Editing a minibinder against a redoxin domain protein

The target is a redoxin domain protein from Hippea, and its sequence here may represent just one domain.

Target sequence: MRKVALIFLFTILLAGISQAKTVQMGLDSPYFGNSKHIDVADFVGKKPLVLIFFYPECTPCEKSVPVLNNLYKTYKDKIYIIGISLSRDRYEIGDFIKENHPLYPIYRISDKGDLRNVGGILATPTVVVIDKNGKVAKKLIGKHGCSYLKKTIDKIIKEG

Starting binder, 64 residues: VEYLYDDDEDGEHLFEQELSDDGKWLIYNLGGKKFKDEEELREYLEKRLEEDEDDDDSFFHIVR

Folding the sequences together gives this model.
Amino acid sequence: MRKVALIFLFTILLAGISQAKTVQMGLDSPYFGNSKHIDVADFVGKKPLVLIFFYPECTPCEKSVPVLNNLYKTYKDKIYIIGISLSRDRYEIGDFIKENHPLYPIYRISDKGDLRNVGGILATPTVVVIDKNGKVAKKLIGKHGCSYLKKTIDKIIKEG
Amino acid sequence: VEYLYDDDEDGEHLFEQELSDDGKWLIYNLGGKKFKDEEELREYLEKRLEEDEDDDDSFFHIVR
Repeated sequence: MRKVALIFLFTILLAGISQAKTVQMGLDSPYFGNSKHIDVADFVGKKPLVLIFFYPECTPCEKSVPVLNNLYKTYKDKIYIIGISLSRDRYEIGDFIKENHPLYPIYRISDKGDLRNVGGILATPTVVVIDKNGKVAKKLIGKHGCSYLKKTIDKIIKEG
Repeated sequence: VEYLYDDDEDGEHLFEQELSDDGKWLIYNLGGKKFKDEEELREYLEKRLEEDEDDDDSFFHIVR
């Protein structure tokens, strides 16, 4: 009984660690003089989380901002939306923000090694939807139209 | 409203990766093409990018 119980508790701990693999990704402020650091995991548990991966010099990323701003305004109280720059260069990110006026919060990735935690990012822009359990539910690659993004988000909200 | 609608669908340029219940990634575009893995998708994206002659009209930028 004691030996079986210890094995069971150890197995539960290992299984729990594996099954509780919430998406983790360090994020830094893009702003000069700001050392704020957060993690994608900090947003998990209340609402679906929409991650928007981009490069500042990426033309289709720039052209996606108006559609993503509309998404942000439409769903701001029902989902979390954050932009994640794959470039850490604050000048490039600053220029992107000034030229394109994203309404959603922008961060820069702390460590590109964390991209494996969303199954890798093959192209930008890519939208990654994280469910309330911290799991990747969907990845959408390319410049997206508003109707398709809304349909996708509405489905996730209904399920989650 | 100053955003694009999917009036032409752009389905052949939009790709979805969805995690199935059995832990496999389902990979397809909205035009209905399916991909067996990320390598096949990457090759397809590179080919489509070469066929897109104007960077201003591109739908994606490949990550290296």

The site includes a target strand running through K138, K139 and I141, followed by H144 and Y148. It also takes in a target loop bearing L122 and a target helix bearing K63. All structures and outcomes here are computational predictions, not experimental measurements.

Each design applies its edits to the working design, the best binder so far. Residues belong to the binder unless marked as the target's.

What does L14E/L30E do?

Result: The design is inferior by the score and is dropped. Both leucines sit in loops, L14 against target G142 and H144, and L30 against target Y148. With glutamates, the model finds no reliable bound arrangement. Charged groups may be poor substitutes for this nonpolar packing, though either edit could be responsible.

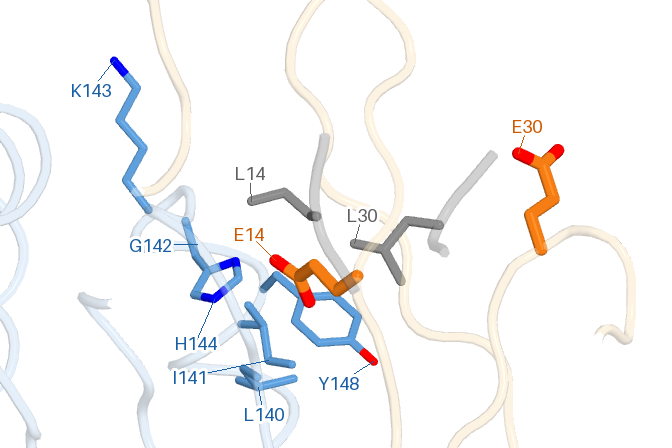
L14E/L30E near target G142, H144 and Y148, with old side chains gray, new ones orange and target residues blue. Each close-up shows one of several predicted models, with close polar atoms joined by dashes; the text counts only contacts that most of the models share.

How does F15Y/E38Q fare?

Result: The pair is predicted to be harmless but brings no clear gain, so the starting design stays. Like F15, the strand residue Y15 rests on target I141 and shares a backbone hydrogen bond with it. In the first helix, position 38 trades a salt bridge with target K139 for a hydrogen bond to the backbone of target G119.

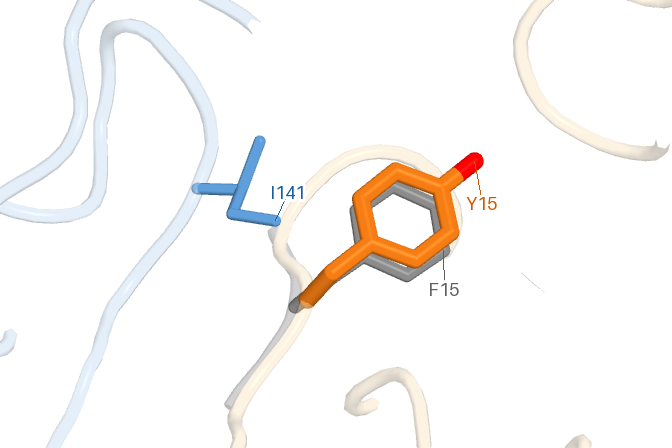
F15Y beside target I141.

What follows from Q17M/D57K/F59H?

Result: The calculation favors it, and it becomes the working design. M17 keeps the strand's backbone bond to target K139 and still lies against target K139 and I141. Methionine may suit the isoleucine and the lysine's hydrocarbon stem better than glutamine does. In the second helix, D57K gives up a faint contact with target K63, while H59 retains the backbone bond to target K143. No single edit can take the credit.

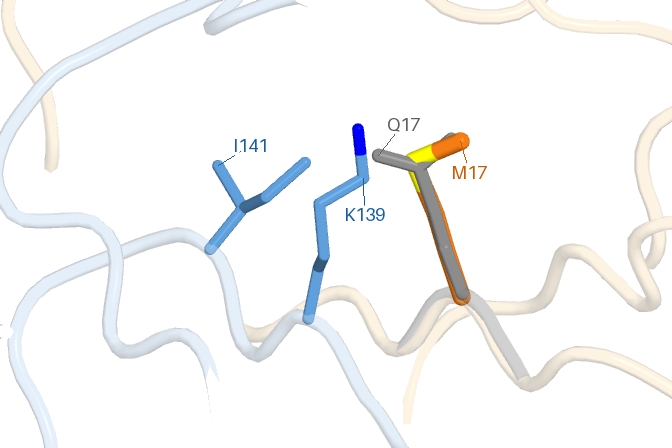
Q17M beside target K139 and I141.

What is the effect of L19F/L41I?

Result: It is predicted to weaken binding and is set aside. Strand residue L19 only grazes target V136 and A137, while L41 in the first helix leans on target L122. The edited binder cannot be placed with confidence. A bulky ring or a side chain branched near the helix backbone might disturb the fit.

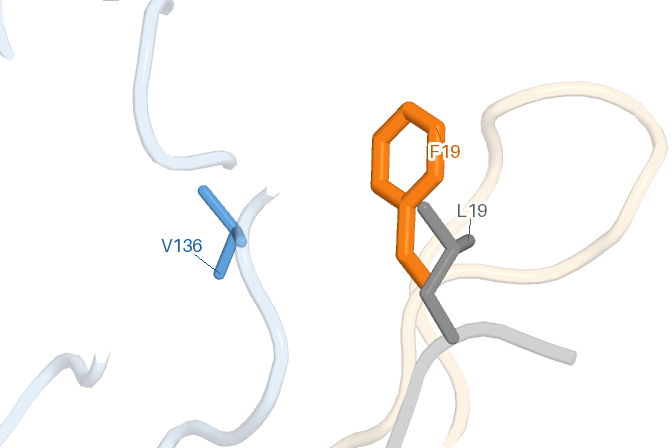
L19F near target V136.

How does M17W/L30I/S58F compare?

Result: It is far inferior by the score and is discarded. Before editing, M17 meets target K139 and I141, L30 meets target Y148, and S58 in the second helix brushes target P60. Afterward, no dependable complex emerges. The large aromatic groups may crowd the interface, but the reshaped side chain at 30 could also matter.

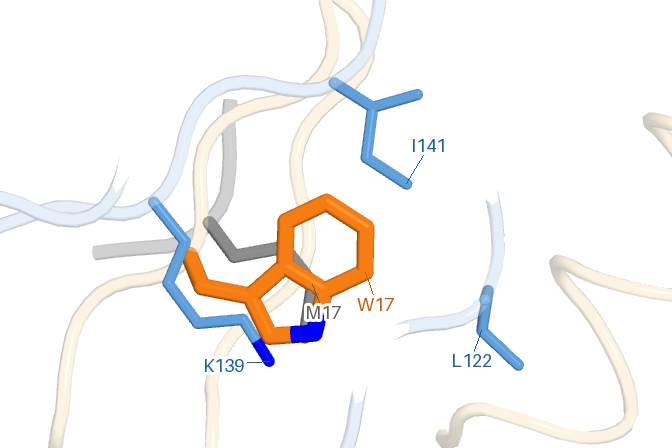
M17W with target L122, K139 and I141.

What happens with E38Q/E53P?

Result: The pair is predicted to be helpful, and both edits carry forward. E38, which in the working design lies against target L122, becomes a glutamine that hydrogen-bonds to the backbone of target G119. An amide can donate a hydrogen bond, which a charged carboxylate cannot. Position 53, in the second helix, has no lasting target contact either way. Since E38Q brings no clear gain alongside F15Y, the proline or the surrounding sequence may contribute.

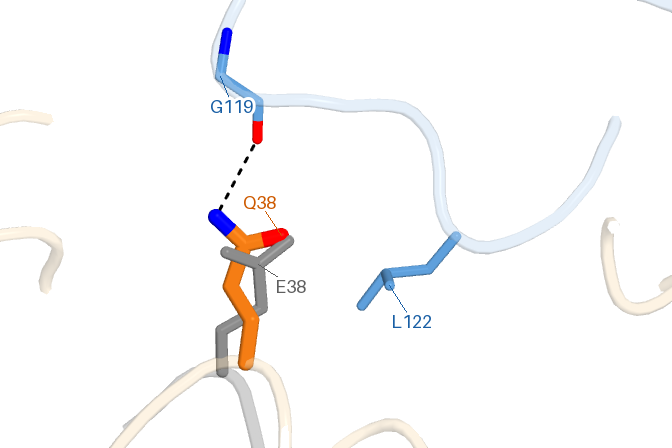
E38Q near target G119 and L122.

Where does Y5V/L45A stand?

Result: It is disfavored by the calculation and is not kept. Loop residue Y5 skims target C146, whereas valine makes no persistent contact. In the first helix, position 45 exchanges a marginal contact with target A123 for one with target L122. H61 also loses its packing against target C58. The smaller side chains may leave the interface less well supported.

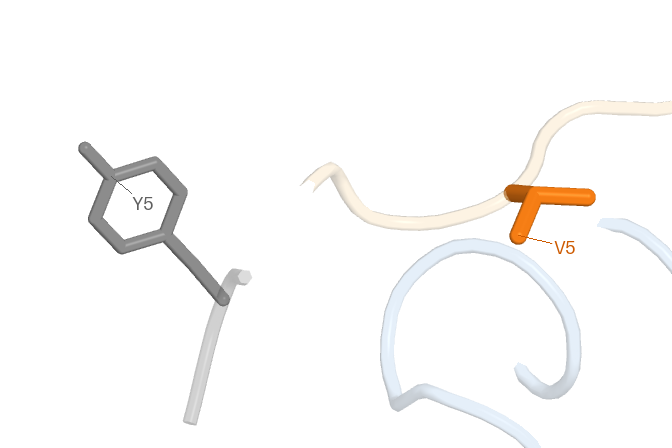
Y5V, with the old binder overlaid on the new pose and no target residue near enough to draw.

What does L14M/I62L change?

Result: It is predicted to strengthen binding and becomes the working design. M14 sits against target H144 as leucine does, and loop position 62 remains in light contact with target L122 and A123. Elsewhere, E16 stops packing against target K138. These contacts do not explain the gain, which may reflect a subtler nonpolar fit.

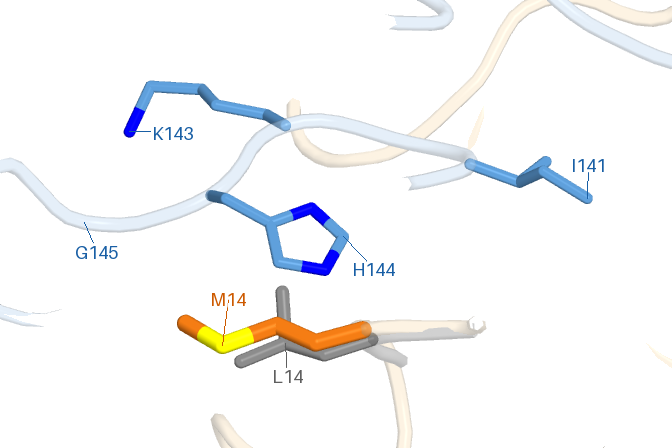
L14M among target I141, K143, H144 and G145.

How does H13Q/M14Q/L62Y turn out?

Result: The calculation strongly disfavors it, so the working design stands. Q14 stays against target H144 and adds hydrogen bonds to it and to the backbone of target K143. Loop positions 13 and 62 remain peripheral, while the backbone of K57 loses a bond that it makes to target K63 in the working design. New hydrogen bonds may fail to repay the cost of taking polar groups out of water, although the other edits could explain the decline.

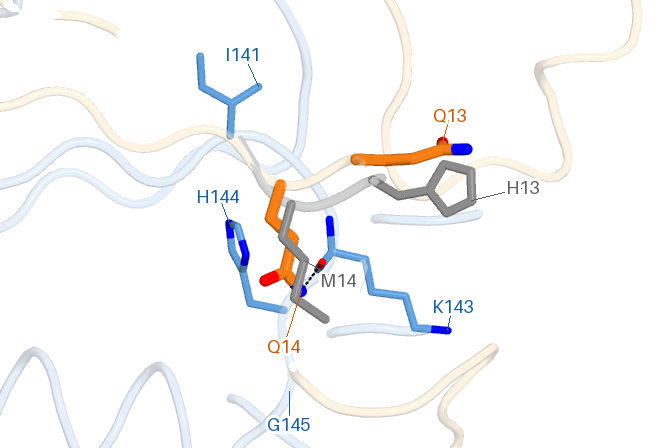
H13Q/M14Q with target I141, K143, H144 and G145.

What comes of H13Y/L30F/L62F?

Result: This design is much less likely to bind, by the model, and is dropped. F30 reaches target H144 as well as target Y148, while Y13 and F62 make only glancing contacts. The bond from K57 to target K63 disappears again. Both designs with a ring at 62 share that loss, hinting that bulk there shifts the binder's tail.

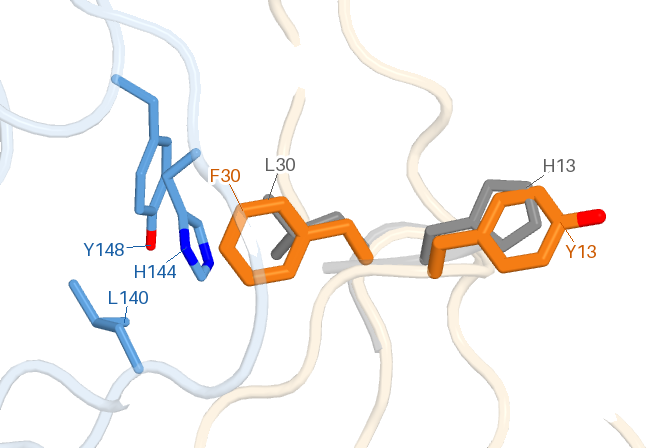
H13Y/L30F with target L140, H144 and Y148.

What about M14Q/Y28I?

Result: The pair is predicted to be very harmful and is not adopted. It replaces the methionine against target H144 and a second-strand tyrosine that just reaches target K138. No trustworthy pose results. Glutamine at 14 again accompanies a large decline, suggesting a preference for a nonpolar residue, though Y28I might unsettle the binder's own fold.

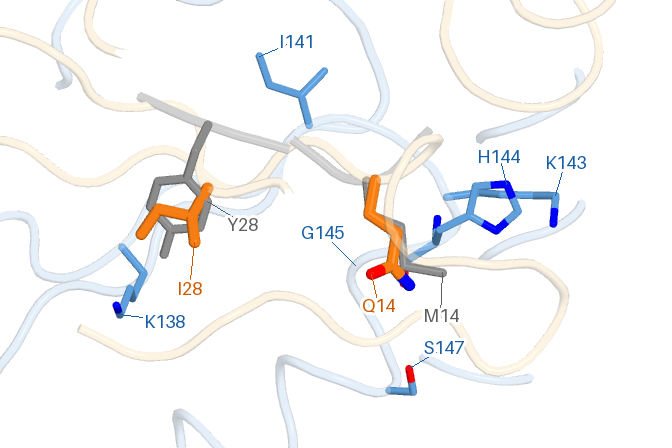
M14Q/Y28I near target K138, I141, K143 and H144.

How does L45M/S58N perform?

Result: It is superior by the score, and both edits join the working design. Where L45 merely brushes target A123, M45 settles against target L122, a natural partner for its flexible nonpolar chain. S58 makes only faint contacts, whereas N58 hydrogen-bonds to target K63. Either gain may outweigh the packing lost between F60 and target A123.

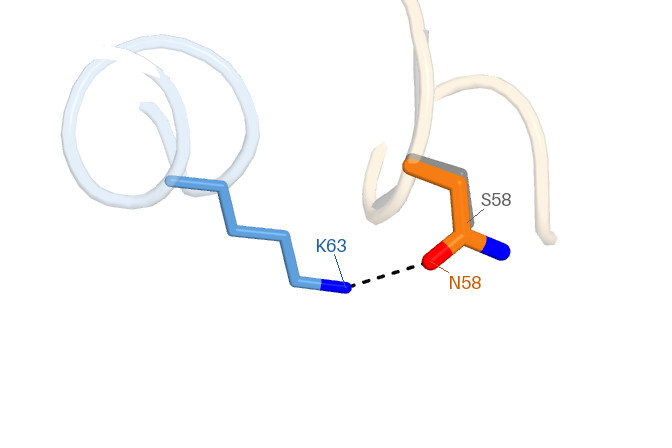
S58N beside target K63.

What does the model make of F15M/N58H?

Result: It is predicted to weaken binding greatly and is discarded. M15 preserves both the backbone bond and the packing with target I141. H58 loses the hydrogen bond to target K63 and only grazes target P60. That loss is a plausible cause, but removing the ring at 15 may also cost something.

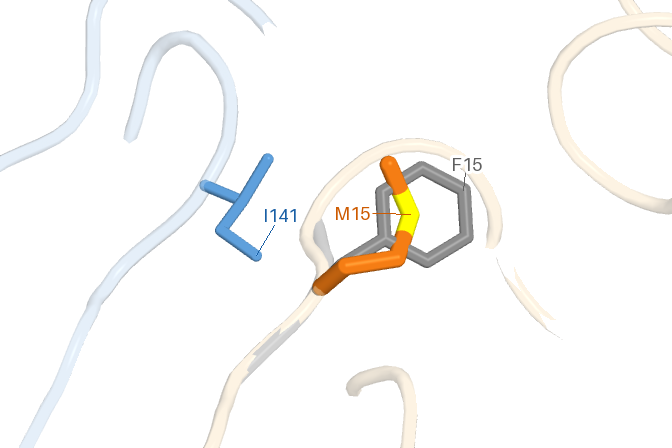
F15M beside target I141.

What is the outcome of L4M/K57Y?

Result: It is about level by the score, so the working design stays. Loop position 4 has no stable target contact with either side chain. Y57 lies against target T59 and K63 in place of the backbone bond to target K63, perhaps an even trade.

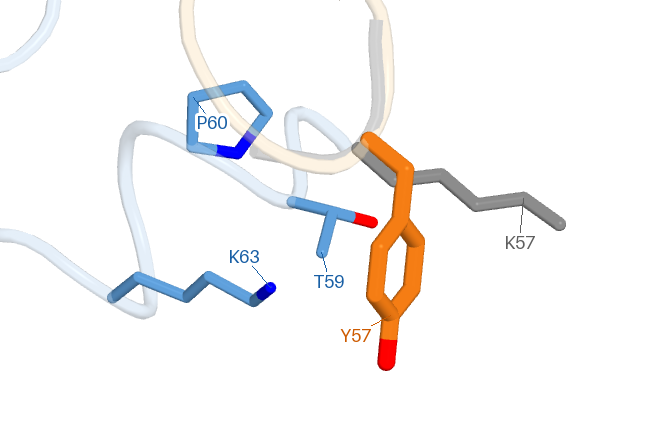
K57Y with target T59, P60 and K63.

How does E9Y/H59Y affect the design?

Result: It is predicted to be harmless, with no clear benefit, and is not kept. Loop position 9 does not engage the target before or after. Y59 maintains the bond to target K143, which joins two backbones and so plausibly tolerates different side chains.

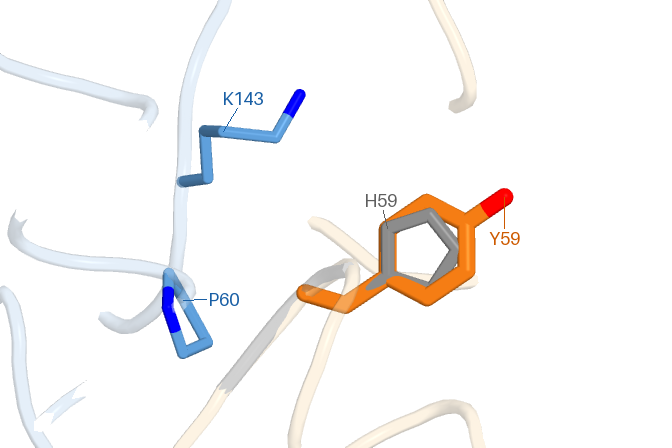
H59Y near target P60 and K143.

What does L4Q/E9D do?

Result: The calculation has no real preference, and the working design is unchanged. Neither loop position holds a target contact before or after editing, which may be why the change matters little.

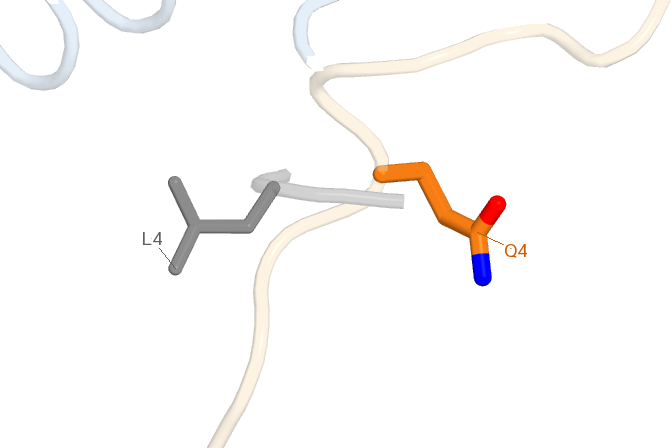
L4Q, with the old binder overlaid on the new pose and no target residue close enough to show.

The best design overall carries L14M/Q17M/E38Q/L45M/E53P/D57K/S58N/F59H/I62L. It is far superior to the start by the score, and its interface is predicted with confidence.

Final binder: VEYLYDDDEDGEHMFEMELSDDGKWLIYNLGGKKFKDQEELREYMEKRLEEDPDDDKNHFHLVR

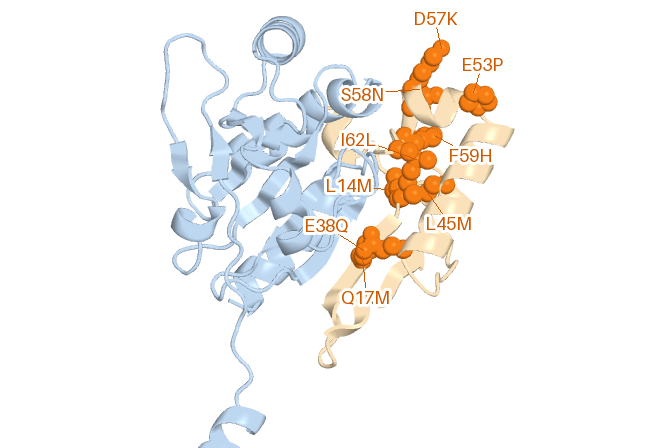
The whole final complex, with the target pale blue, the binder pale orange and side chains that differ from the start as orange spheres.

For this target, the predictions favor a binder anchored by backbone hydrogen bonds: 15 and 17 to target I141 and K139, and 59, 61 and 63 to target K143, T124 and L122, respectively. Around these they favor flexible nonpolar side chains, with methionine at 14 against target H144, at 17 against target K139 and I141, and at 45 against target L122. Leucine is preferred at 30, 41 and 62, and either phenylalanine or tyrosine serves at 15. Amides at 38 and 58 supply hydrogen bonds to target G119 and K63.

Because every design combines several edits, preferences at single positions are inferences. Within that limit, the predictions favor avoiding glutamate or glutamine at 14, rings at 17, 19, 58 or 62, and all of the tested replacements for L30.